# Antibody recognition of an *Entamoeba* ubiquitin-related modifier 1 homolog

The target is the ubiquitin-related modifier 1 homolog from *Entamoeba*, possibly shown as a single domain.

Target sequence: MVVKIELSGGLEYDAKTTHFEIEIGNIKTMRDVIHKIKEIQTGLAPIFTEESVIPGIIVLINDADWELVGMLDSEVHDGDVISLISSIHGG

The starting binder is an antibody Fv with a heavy chain (HC) and a light chain (LC), each numbered sequentially from its first residue.

Starting sequence: VH: EVQLVESGPALVKPTQTLTLTCSFSGFSLSTNGLIVSWIRQPPGKALEWLALILVVDGKDYITYSSSLKTRLTISKDTSKSQVVLTMTNMDPVDTATYYCARISIDIEVLSLAMDLWGRGTLVTVSS VL: QPVLTQPPSASGTPGQRVTISCSGSSSNFGDYTISWYQQVPGTAPKLLIYGDDNRHSGVPDRFSGSKSATSASLAISGLQSEDEADYYCAAHKISSLIGAVFGGGTKLTVL

Co-folded model of the target and the binder:
Amino acid sequence: MVVKIELSGGLEYDAKTTHFEIEIGNIKTMRDVIHKIKEIQTGLAPIFTEESVIPGIIVLINDADWELVGMLDSEVHDGDVISLISSIHGG
Amino acid sequence: EVQLVESGPALVKPTQTLTLTCSFSGFSLSTNGLIVSWIRQPPGKALEWLALILVVDGKDYITYSSSLKTRLTISKDTSKSQVVLTMTNMDPVDTATYYCARISIDIEVLSLAMDLWGRGTLVTVSS
Amino acid sequence: QPVLTQPPSASGTPGQRVTISCSGSSSNFGDYTISWYQQVPGTAPKLLIYGDDNRHSGVPDRFSGSKSATSASLAISGLQSEDEADYYCAAHKISSLIGAVFGGGTKLTVL
């Protein structure tokens, strides 16, 4: 039972993969997902700020911008797909 | 010269599906980081954003206006240099000039803007 | 997304300075950058200002923008008859796939 992380726009080089999975365990929110991403993929840690992401990073939860569903407080479920996209690296 | 040109029917009947095409010259639709947006303007009224498409690593990321998303579909055809908007179940209140625009990113200022607009195409939905 | 409110009209005489306001909802206006567009009647909008206060290429320096925590302003100094147009602010967030929010527009009349 997993959440899937997909990377685009150059972030895949920072993580050395285009995608990976996080086991859902005690994960309930996007805040929990980000904490786990920072543990698993240390190359991605710099894109996250205390409340959001650095400028130019887009966060989608099942193809919807996370701002529409509560950003860090967004609920996450088994099989959710989280896309992390750099719009400024892909020039 | 970089240009966008809208095309489509000038007149549609209520309940019909509108198909609009934005044709591009002077840049590629496969350009990484490309953003193309559709905007409409009813006669004498304000601009309203409809949809956008972002191209990153050959993949298309699409967002629609929340109030209209059940009626809208956006796609691109790179081989024809076209972005296509489809809007279902047209109503007289949808009468407007429809624009396509490019959204540019300025990485030093960290901002977005619609730096290039088509001339617009008026679509009238008969009552 | 913020709701952007503009005065429906503004006016001035040639040579004057006019400002057009763009008031946003207080909860998240600061997270967005503002752009300004000029629309001469019967034509497409044209970009004037991006990133709150940066002039687009070819825009005269008598056009300027500013932004605070809750509002943005377009200023036109040395007003000219060709400045008579509709002016729109728009809010956008670079870390968002959500499209622009437009203000209601301001009709500027040059007397």

Structures and effects on binding alike are computed, taken from how a structure prediction model judges each interface, and none has been measured.

## CDR-L3 and CDR-H2 across the target surface

The first round changes LC serine 95 to tyrosine. Ser95 sits in CDR-L3, where its side chain hydrogen bonds to the backbone of target residues Ile54, Gly56 and Ile57, at the end of a loop and the start of a strand. The mutation is predicted to be strongly damaging, so the parent sequence stays as it was; only mutations predicted to be advantageous are carried forward. The model no longer settles on a dependable binding arrangement, so no new contacts can be read. Tyrosine is far bulkier than serine, and probably too large for this spot.

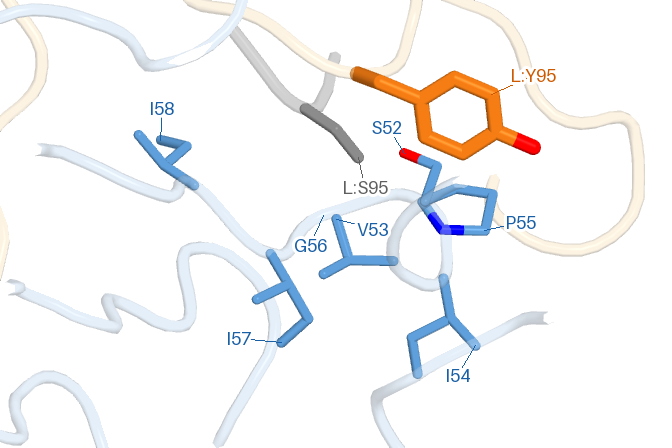
Close-up of LC serine 95 to tyrosine, with the old side chain in gray, the new one in orange and target residues, including Ile54, Gly56 and Ile57, in blue. Dashes in these pictures mark polar contacts in a single prediction; only those that persist from model to model count as bonds in the text.

The next round moves to CDR-H2 and changes HC aspartate 57 to threonine. Asp57 hydrogen bonds through its side chain to the backbone of the target's Gly9, although it also lies near the like-charged Glu12. The mutation is predicted to be strongly damaging, and again no reliable arrangement emerges. Threonine is polar but uncharged, which suggests that the negative charge matters beside Gly9, even with Glu12 close by.

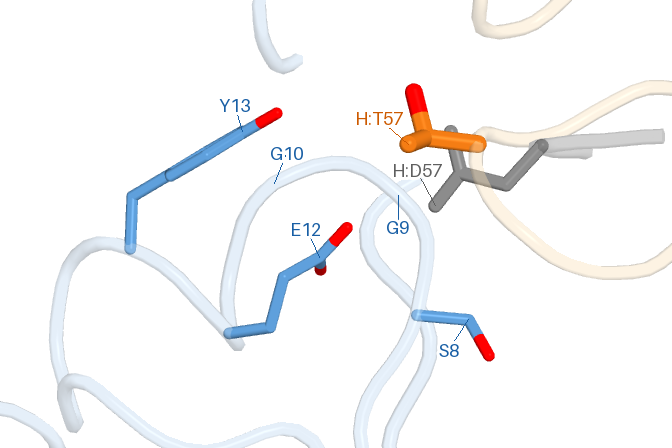
Close-up of HC aspartate 57 to threonine, with target residues Ser8, Gly9, Gly10, Glu12 and Tyr13.

Two neighbors in CDR-L3 change together in the following round: LC leucine 97 to alanine and LC isoleucine 98 to leucine. Leu97 lies against the target's Ile58 and Leu60 and hydrogen bonds to Asp65 through its own backbone, while Ile98 rests on Asp65, Glu67 and Leu68. The pair is predicted to be damaging. Ala97 keeps the backbone bond but loses both hydrophobic contacts, whereas Leu98 touches the same residues as before. New contacts elsewhere, including a hydrogen bond from LC Ser96 to Asp65, do not compensate. The smaller side chain at 97 is a plausible cause, though the pair cannot prove it.

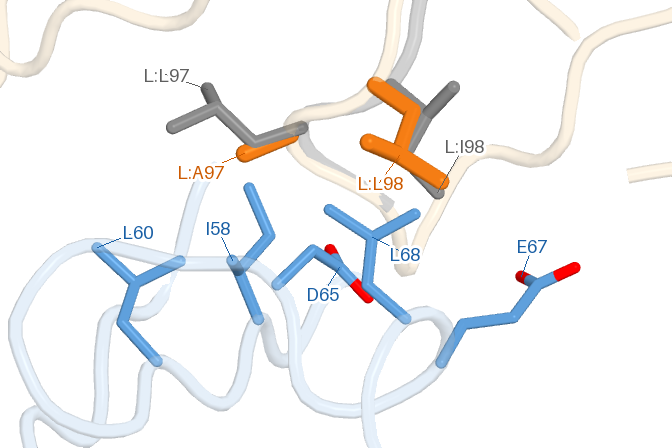
Close-up of LC leucine 97 to alanine and LC isoleucine 98 to leucine, with target residues Ile58, Leu60, Asp65, Glu67 and Leu68.

Both chains change in the next round: HC tyrosine 61 to phenylalanine, in CDR-H2, and LC serine 96 to tryptophan, in CDR-L3. Tyr61 hydrogen bonds to the target's Ser8 and lies against Leu60 and Ile85. Ser96 makes only slight contact with Ile58, Asp65 and Glu67. Together the mutations are predicted to be strongly damaging, with no dependable arrangement. Phenylalanine lacks tyrosine's hydroxyl and tryptophan is much larger than serine; either change could be responsible.

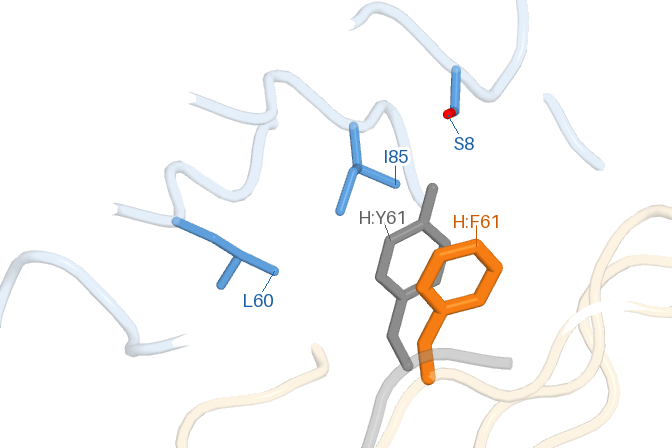
Close-up of HC tyrosine 61 to phenylalanine, laid onto the earlier design's pose, with target residues Ser8, Leu60 and Ile85.

LC isoleucine 94 to leucine is a gentler exchange in CDR-L3, where Ile94 rests on the target's Pro55. It is predicted to be tolerated, with no clear change in either direction, and the parent sequence is kept. Leu94 still covers Pro55 and also reaches Gly56 and Ile88, but the salt bridge from HC Lys59 to Glu6 disappears, as do two of the three Ser95 hydrogen bonds. The similar size and greasiness of the two side chains may explain the small net effect.

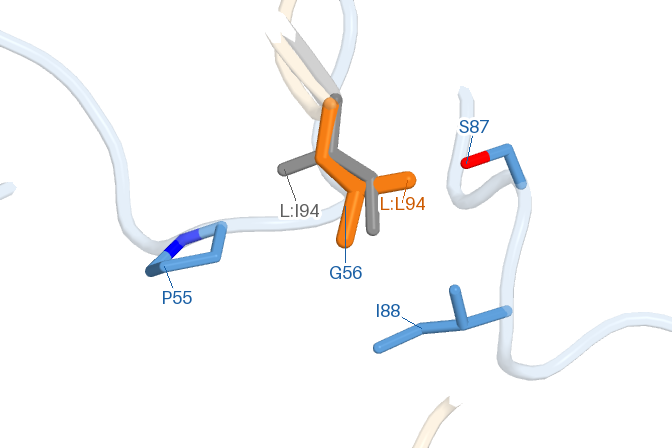
Close-up of LC isoleucine 94 to leucine, with target residues Pro55, Gly56, Ser87 and Ile88.

Attention returns to Gly9 with HC aspartate 57 to tyrosine, which replaces the same hydrogen-bonding side chain with a large aromatic one. This too is predicted to be strongly damaging, and the binding arrangement becomes unreliable. Like threonine, tyrosine is polar but lacks aspartate's negative charge, consistent with a need for that charge here.

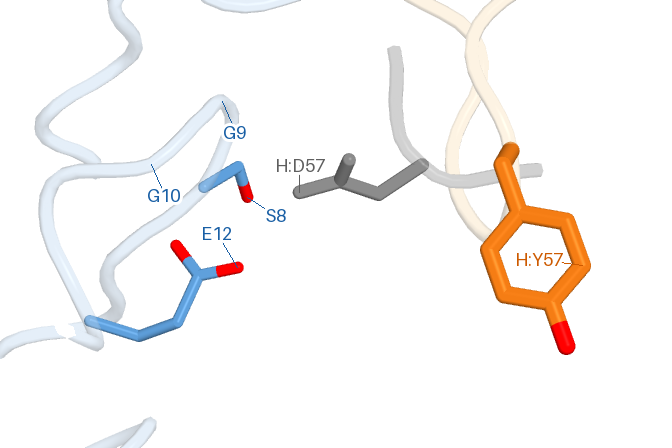
Close-up of HC aspartate 57 to tyrosine, laid onto the earlier design's pose, with target residues Ser8, Gly9, Gly10 and Glu12.

## CDR-H3, CDR-L1 and the far end of CDR-L3

In CDR-H3, HC isoleucine 107 lies against Ile88, in a loop near the target's C-terminus. The round changes it to glutamate. The mutation is predicted to be advantageous, and Glu107 enters the parent sequence. It still lies against Ile88, so the listed contacts do not explain the gain.

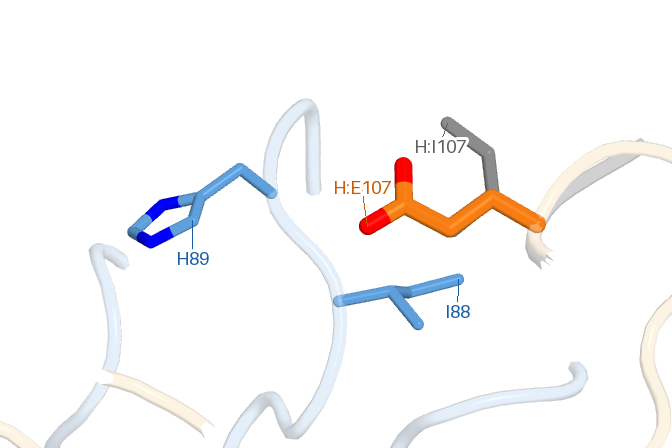
Close-up of HC isoleucine 107 to glutamate, with target residues Ile88 and His89.

The next pair is LC tyrosine 32 to tryptophan, in CDR-L1, and LC isoleucine 98 to threonine. Tyr32 hydrogen bonds to Glu67 on a target helix, and Ile98 covers Asp65, Glu67 and Leu68. The combination is predicted to be strongly damaging. Trp32 only grazes Glu67, and Thr98 loses its contact with that residue while keeping Asp65 and Leu68. Weaker contact around Glu67 probably contributes, but the two mutations cannot be separated.

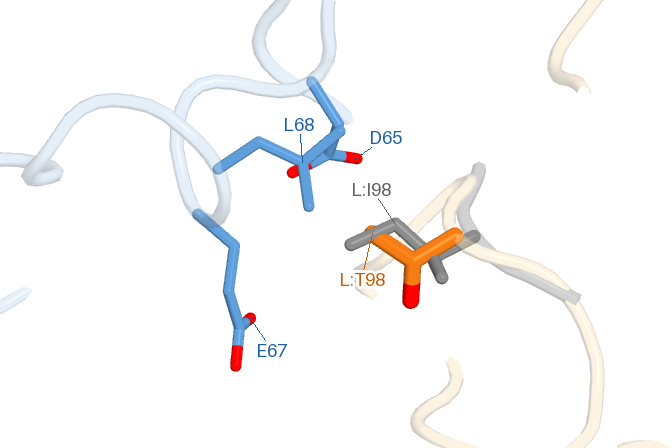
Close-up of LC isoleucine 98 to threonine, with target residues Asp65, Glu67 and Leu68.

HC leucine 54 to phenylalanine and LC leucine 97 to arginine come next. Leu54, in CDR-H2, has only a faint contact with Ile58. Leu97 now lies against Leu60 and keeps its backbone hydrogen bond to Asp65. The pair is predicted to be strongly damaging, and no trustworthy arrangement remains. A charged arginine is a poor match for greasy Leu60, which may be part of the cause, although Phe54 cannot be excluded.

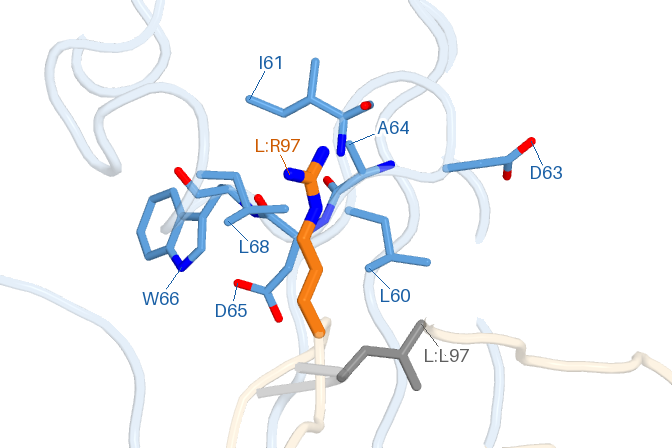
Close-up of LC leucine 97 to arginine, laid onto the earlier design's pose, with target residues Leu60, Ile61, Asp63, Ala64, Asp65, Trp66 and Leu68.

## CDR-H1, CDR-H2 and LC Ser95

One round joins HC asparagine 32 to glutamate, in CDR-H1, with LC serine 95 to alanine. Asn32 hydrogen bonds to the target's His89, and Ser95 holds the backbone of Ile54, Gly56 and Ile57. Together they are predicted to be strongly damaging. Glu32 has little contact with His89, and Ala95 merely skims the stretch from Val53 to Ile58. Alanine cannot hydrogen bond through its side chain, a likely contributor, but the pairing leaves the blame shared.

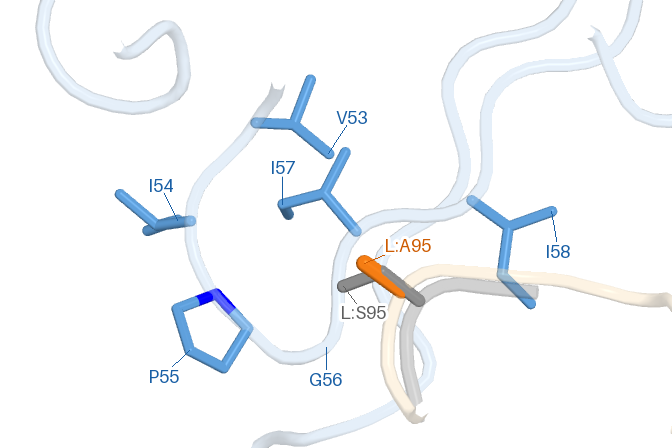
Close-up of LC serine 95 to alanine, with target residues Val53, Ile54, Pro55, Gly56, Ile57 and Ile58.

HC tyrosine 61 to leucine tests this CDR-H2 position alone. Tyr61 still bonds to Ser8 and lies against Leu60 and Ile85. The mutation is predicted to be damaging. Leu61 keeps only Ile85, and LC Leu97 also loses Leu60, despite small gains by LC Lys93 and Ile94. Leucine is greasy but has no hydroxyl for Ser8, which probably accounts for part of the loss.

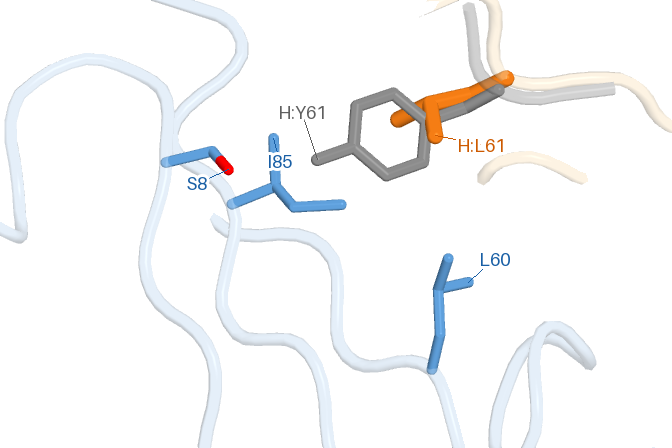
Close-up of HC tyrosine 61 to leucine, with target residues Ser8, Leu60 and Ile85.

LC serine 95 to alanine now appears by itself, removing the side chain that bonds to the backbone of Ile54, Gly56 and Ile57. It is predicted to be strongly damaging even alone, and the arrangement is no longer dependable. The lost hydroxyl is the likely reason, since alanine is otherwise similar in size.

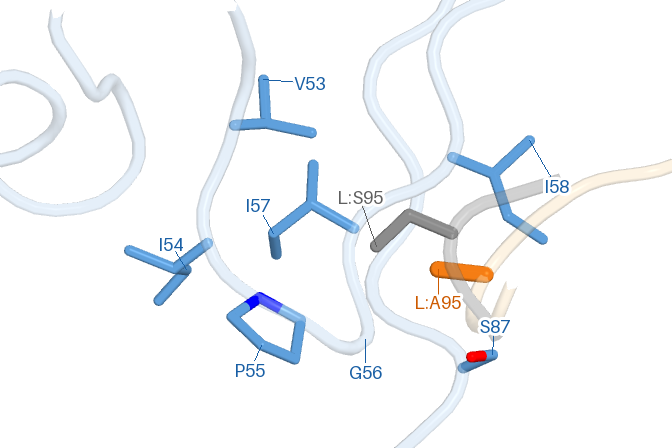
Close-up of LC serine 95 to alanine, with target residues Val53, Ile54, Pro55, Gly56, Ile57, Ile58 and Ser87.

CDR-H2 then takes two mutations, HC lysine 59 to histidine and HC tyrosine 61 to valine. In the current parent sequence Lys59 is only loosely in contact with Glu6, while Tyr61 keeps its bond to Ser8 and its hold on Leu60 and Ile85. The pair is predicted to be strongly damaging, without a reliable arrangement. Valine is smaller than tyrosine and lacks its hydroxyl, a plausible cause, but histidine 59 may also contribute.

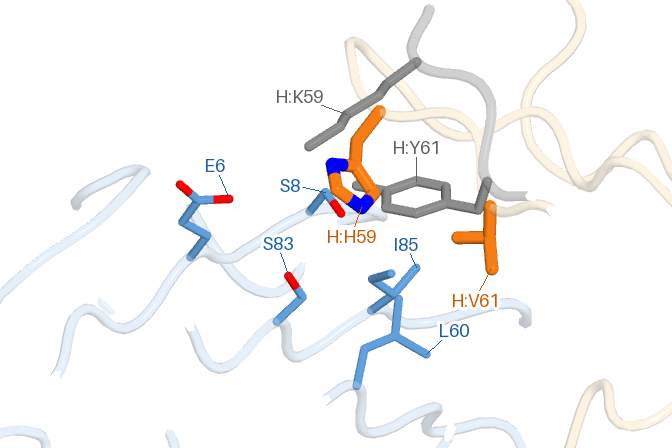
Close-up of HC lysine 59 to histidine and HC tyrosine 61 to valine, with target residues Glu6, Ser8, Leu60, Ser83 and Ile85.

## The light chain beside Asp65 and Glu67

In CDR-L1, LC tyrosine 32 to histidine replaces the side chain that hydrogen bonds to Glu67. The mutation is predicted to be tolerated, with little to separate it from the parent sequence, which stays unchanged. His32 has no lasting contact with the target, so the Tyr32 bond appears to add little by itself.

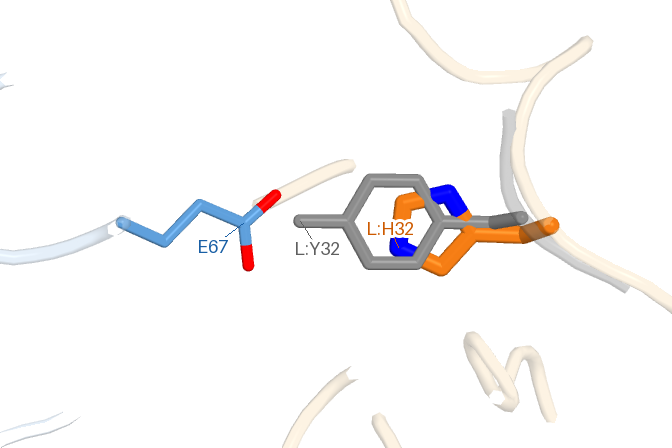
Close-up of LC tyrosine 32 to histidine, with target residue Glu67.

HC leucine 112 to arginine, in CDR-H3, is paired with LC isoleucine 98 to leucine. Leu112 has no lasting contact with the target, while Ile98 covers Asp65, Glu67 and Leu68. The pair is predicted to be advantageous, and both mutations join the parent sequence. Arg112 gains only slight contact with Ile58 and Ser87, and Leu98 covers the same three residues as before. These contacts do not explain the gain or show which mutation provides it.

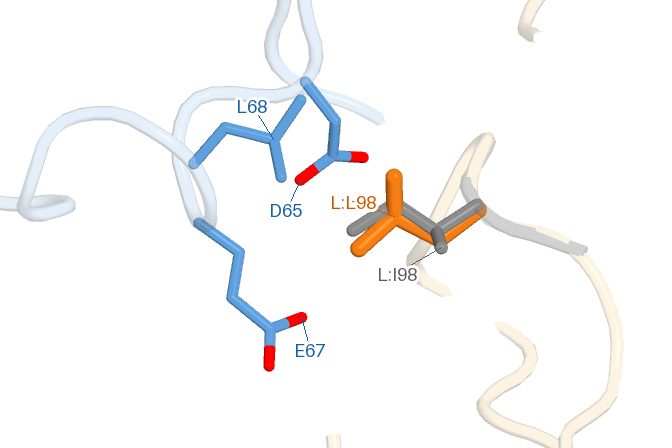
Close-up of LC isoleucine 98 to leucine, with target residues Asp65, Glu67 and Leu68.

Two CDR-L3 positions change next: LC isoleucine 94 to valine and LC serine 96 to glutamate. Ile94 rests on Pro55 and Ile88, and Ser96 lightly touches Ile58, Asp65 and Glu67. The pair is predicted to be damaging. Val94 exchanges Ile88 for Gly56, while Glu96 places a negative charge near the target's Glu67. Repulsion between like charges is a reasonable suspect, though Val94 may share the cost.

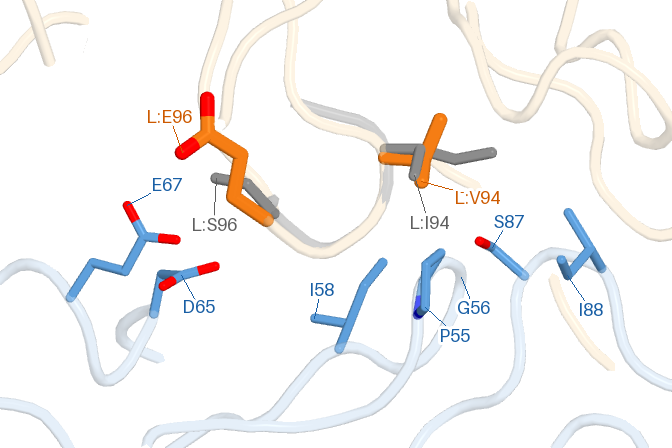
Close-up of LC isoleucine 94 to valine and LC serine 96 to glutamate, with target residues Pro55, Gly56, Ile58, Asp65, Glu67, Ser87 and Ile88.

## CDR-H1 at the C-terminal loop, and LC Ser96

HC glycine 33 to tyrosine, in CDR-H1, is combined with HC methionine 114 to isoleucine, in CDR-H3. Gly33 has only marginal contact with His89, and Met114 has no lasting contact with the target. The pair is predicted to be advantageous, and both mutations are carried forward. Tyr33 now lies against Ser87, Ile88 and His89, while HC Ile105 gives up Ser87 and Ile114 remains without target contact. The large aromatic side chain offers surface that glycine lacks, a likely source of the gain, though Ile114 cannot be ruled out.

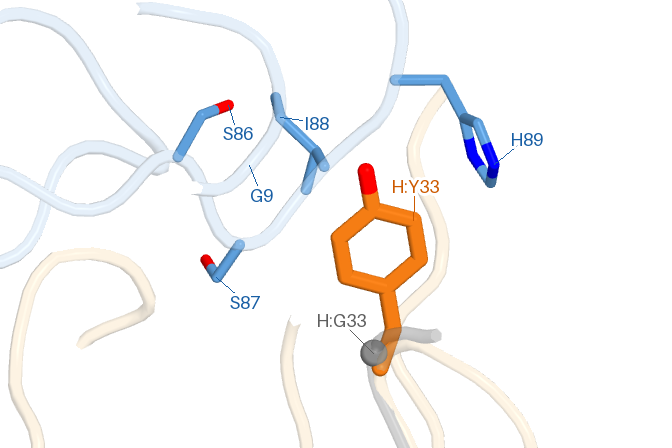
Close-up of HC glycine 33 to tyrosine, with target residues Gly9, Ser86, Ser87, Ile88 and His89.

LC serine 96 to tyrosine alters a residue that, in the updated parent sequence, hydrogen bonds to Asp65. The mutation is predicted to be damaging. Tyr96 lies against Glu67 instead, and neighboring Leu98 loses Asp65 and Glu67, keeping only Leu68. The much larger side chain probably disturbs its surroundings.

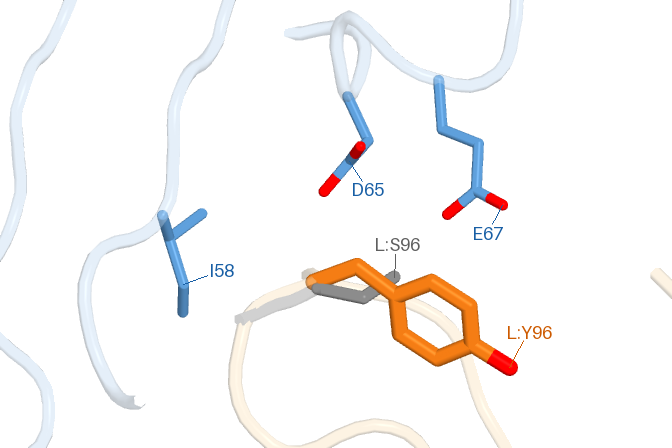
Close-up of LC serine 96 to tyrosine, with target residues Ile58, Asp65 and Glu67.

## The complete interface

The best design overall is therefore the parent sequence carrying HC Tyr33, Glu107, Arg112 and Ile114 with LC Leu98. Compared with the starting sequence, this set is predicted to be strongly advantageous.

Final sequence: VH: EVQLVESGPALVKPTQTLTLTCSFSGFSLSTNYLIVSWIRQPPGKALEWLALILVVDGKDYITYSSSLKTRLTISKDTSKSQVVLTMTNMDPVDTATYYCARISIDEEVLSRAIDLWGRGTLVTVSS VL: QPVLTQPPSASGTPGQRVTISCSGSSSNFGDYTISWYQQVPGTAPKLLIYGDDNRHSGVPDRFSGSKSATSASLAISGLQSEDEADYYCAAHKISSLLGAVFGGGTKLTVL

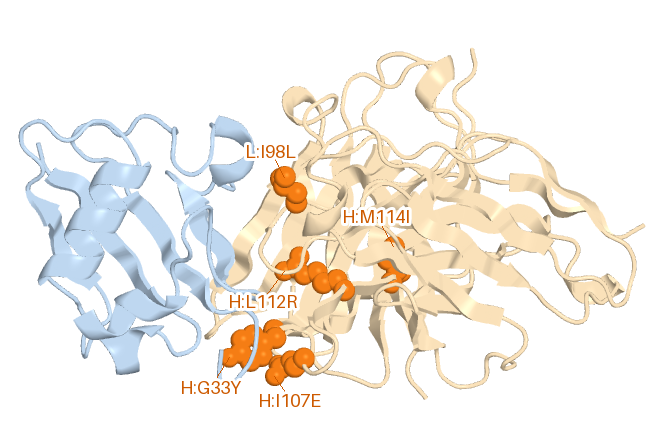
The whole final complex, with the target in pale blue, the binder in pale orange and the side chains that differ from the start as orange spheres.

## What this target wants from a binder

The predictions favor a small hydroxyl side chain at LC 95, facing the backbone of Ile54, Gly56 and Ile57: tyrosine and alanine both fail there alone. They also favor aspartate at HC 57 beside Gly9, where neither threonine nor tyrosine substitutes.

At HC 61, tyrosine combines a hydrogen bond to Ser8 with cover for Leu60 and Ile85. Leucine alone is predicted to be damaging; phenylalanine and valine also fail, but only alongside other mutations. LC 97 appears to need a greasy side chain against Leu60, since alanine and arginine both do poorly, again in pairs.

Near Asp65 and Glu67, the predictions favor keeping LC 96 small. Tyrosine is damaging alone, while tryptophan and glutamate fail in company. Added negative charge near Glu67 looks unwise, and LC Lys93, never varied, forms a salt bridge there. Leucine suits LC 98 within an advantageous pair. LC 32 and LC 94 are more forgiving: histidine and leucine, respectively, are tolerated.

Around Ile88 and His89, glutamate at HC 107 is favored on its own evidence; in the final model it also hydrogen bonds to the backbone of His89. Tyrosine at HC 33 is promising, but its benefit remains tied to Ile114, just as that of Arg112 remains tied to Leu98.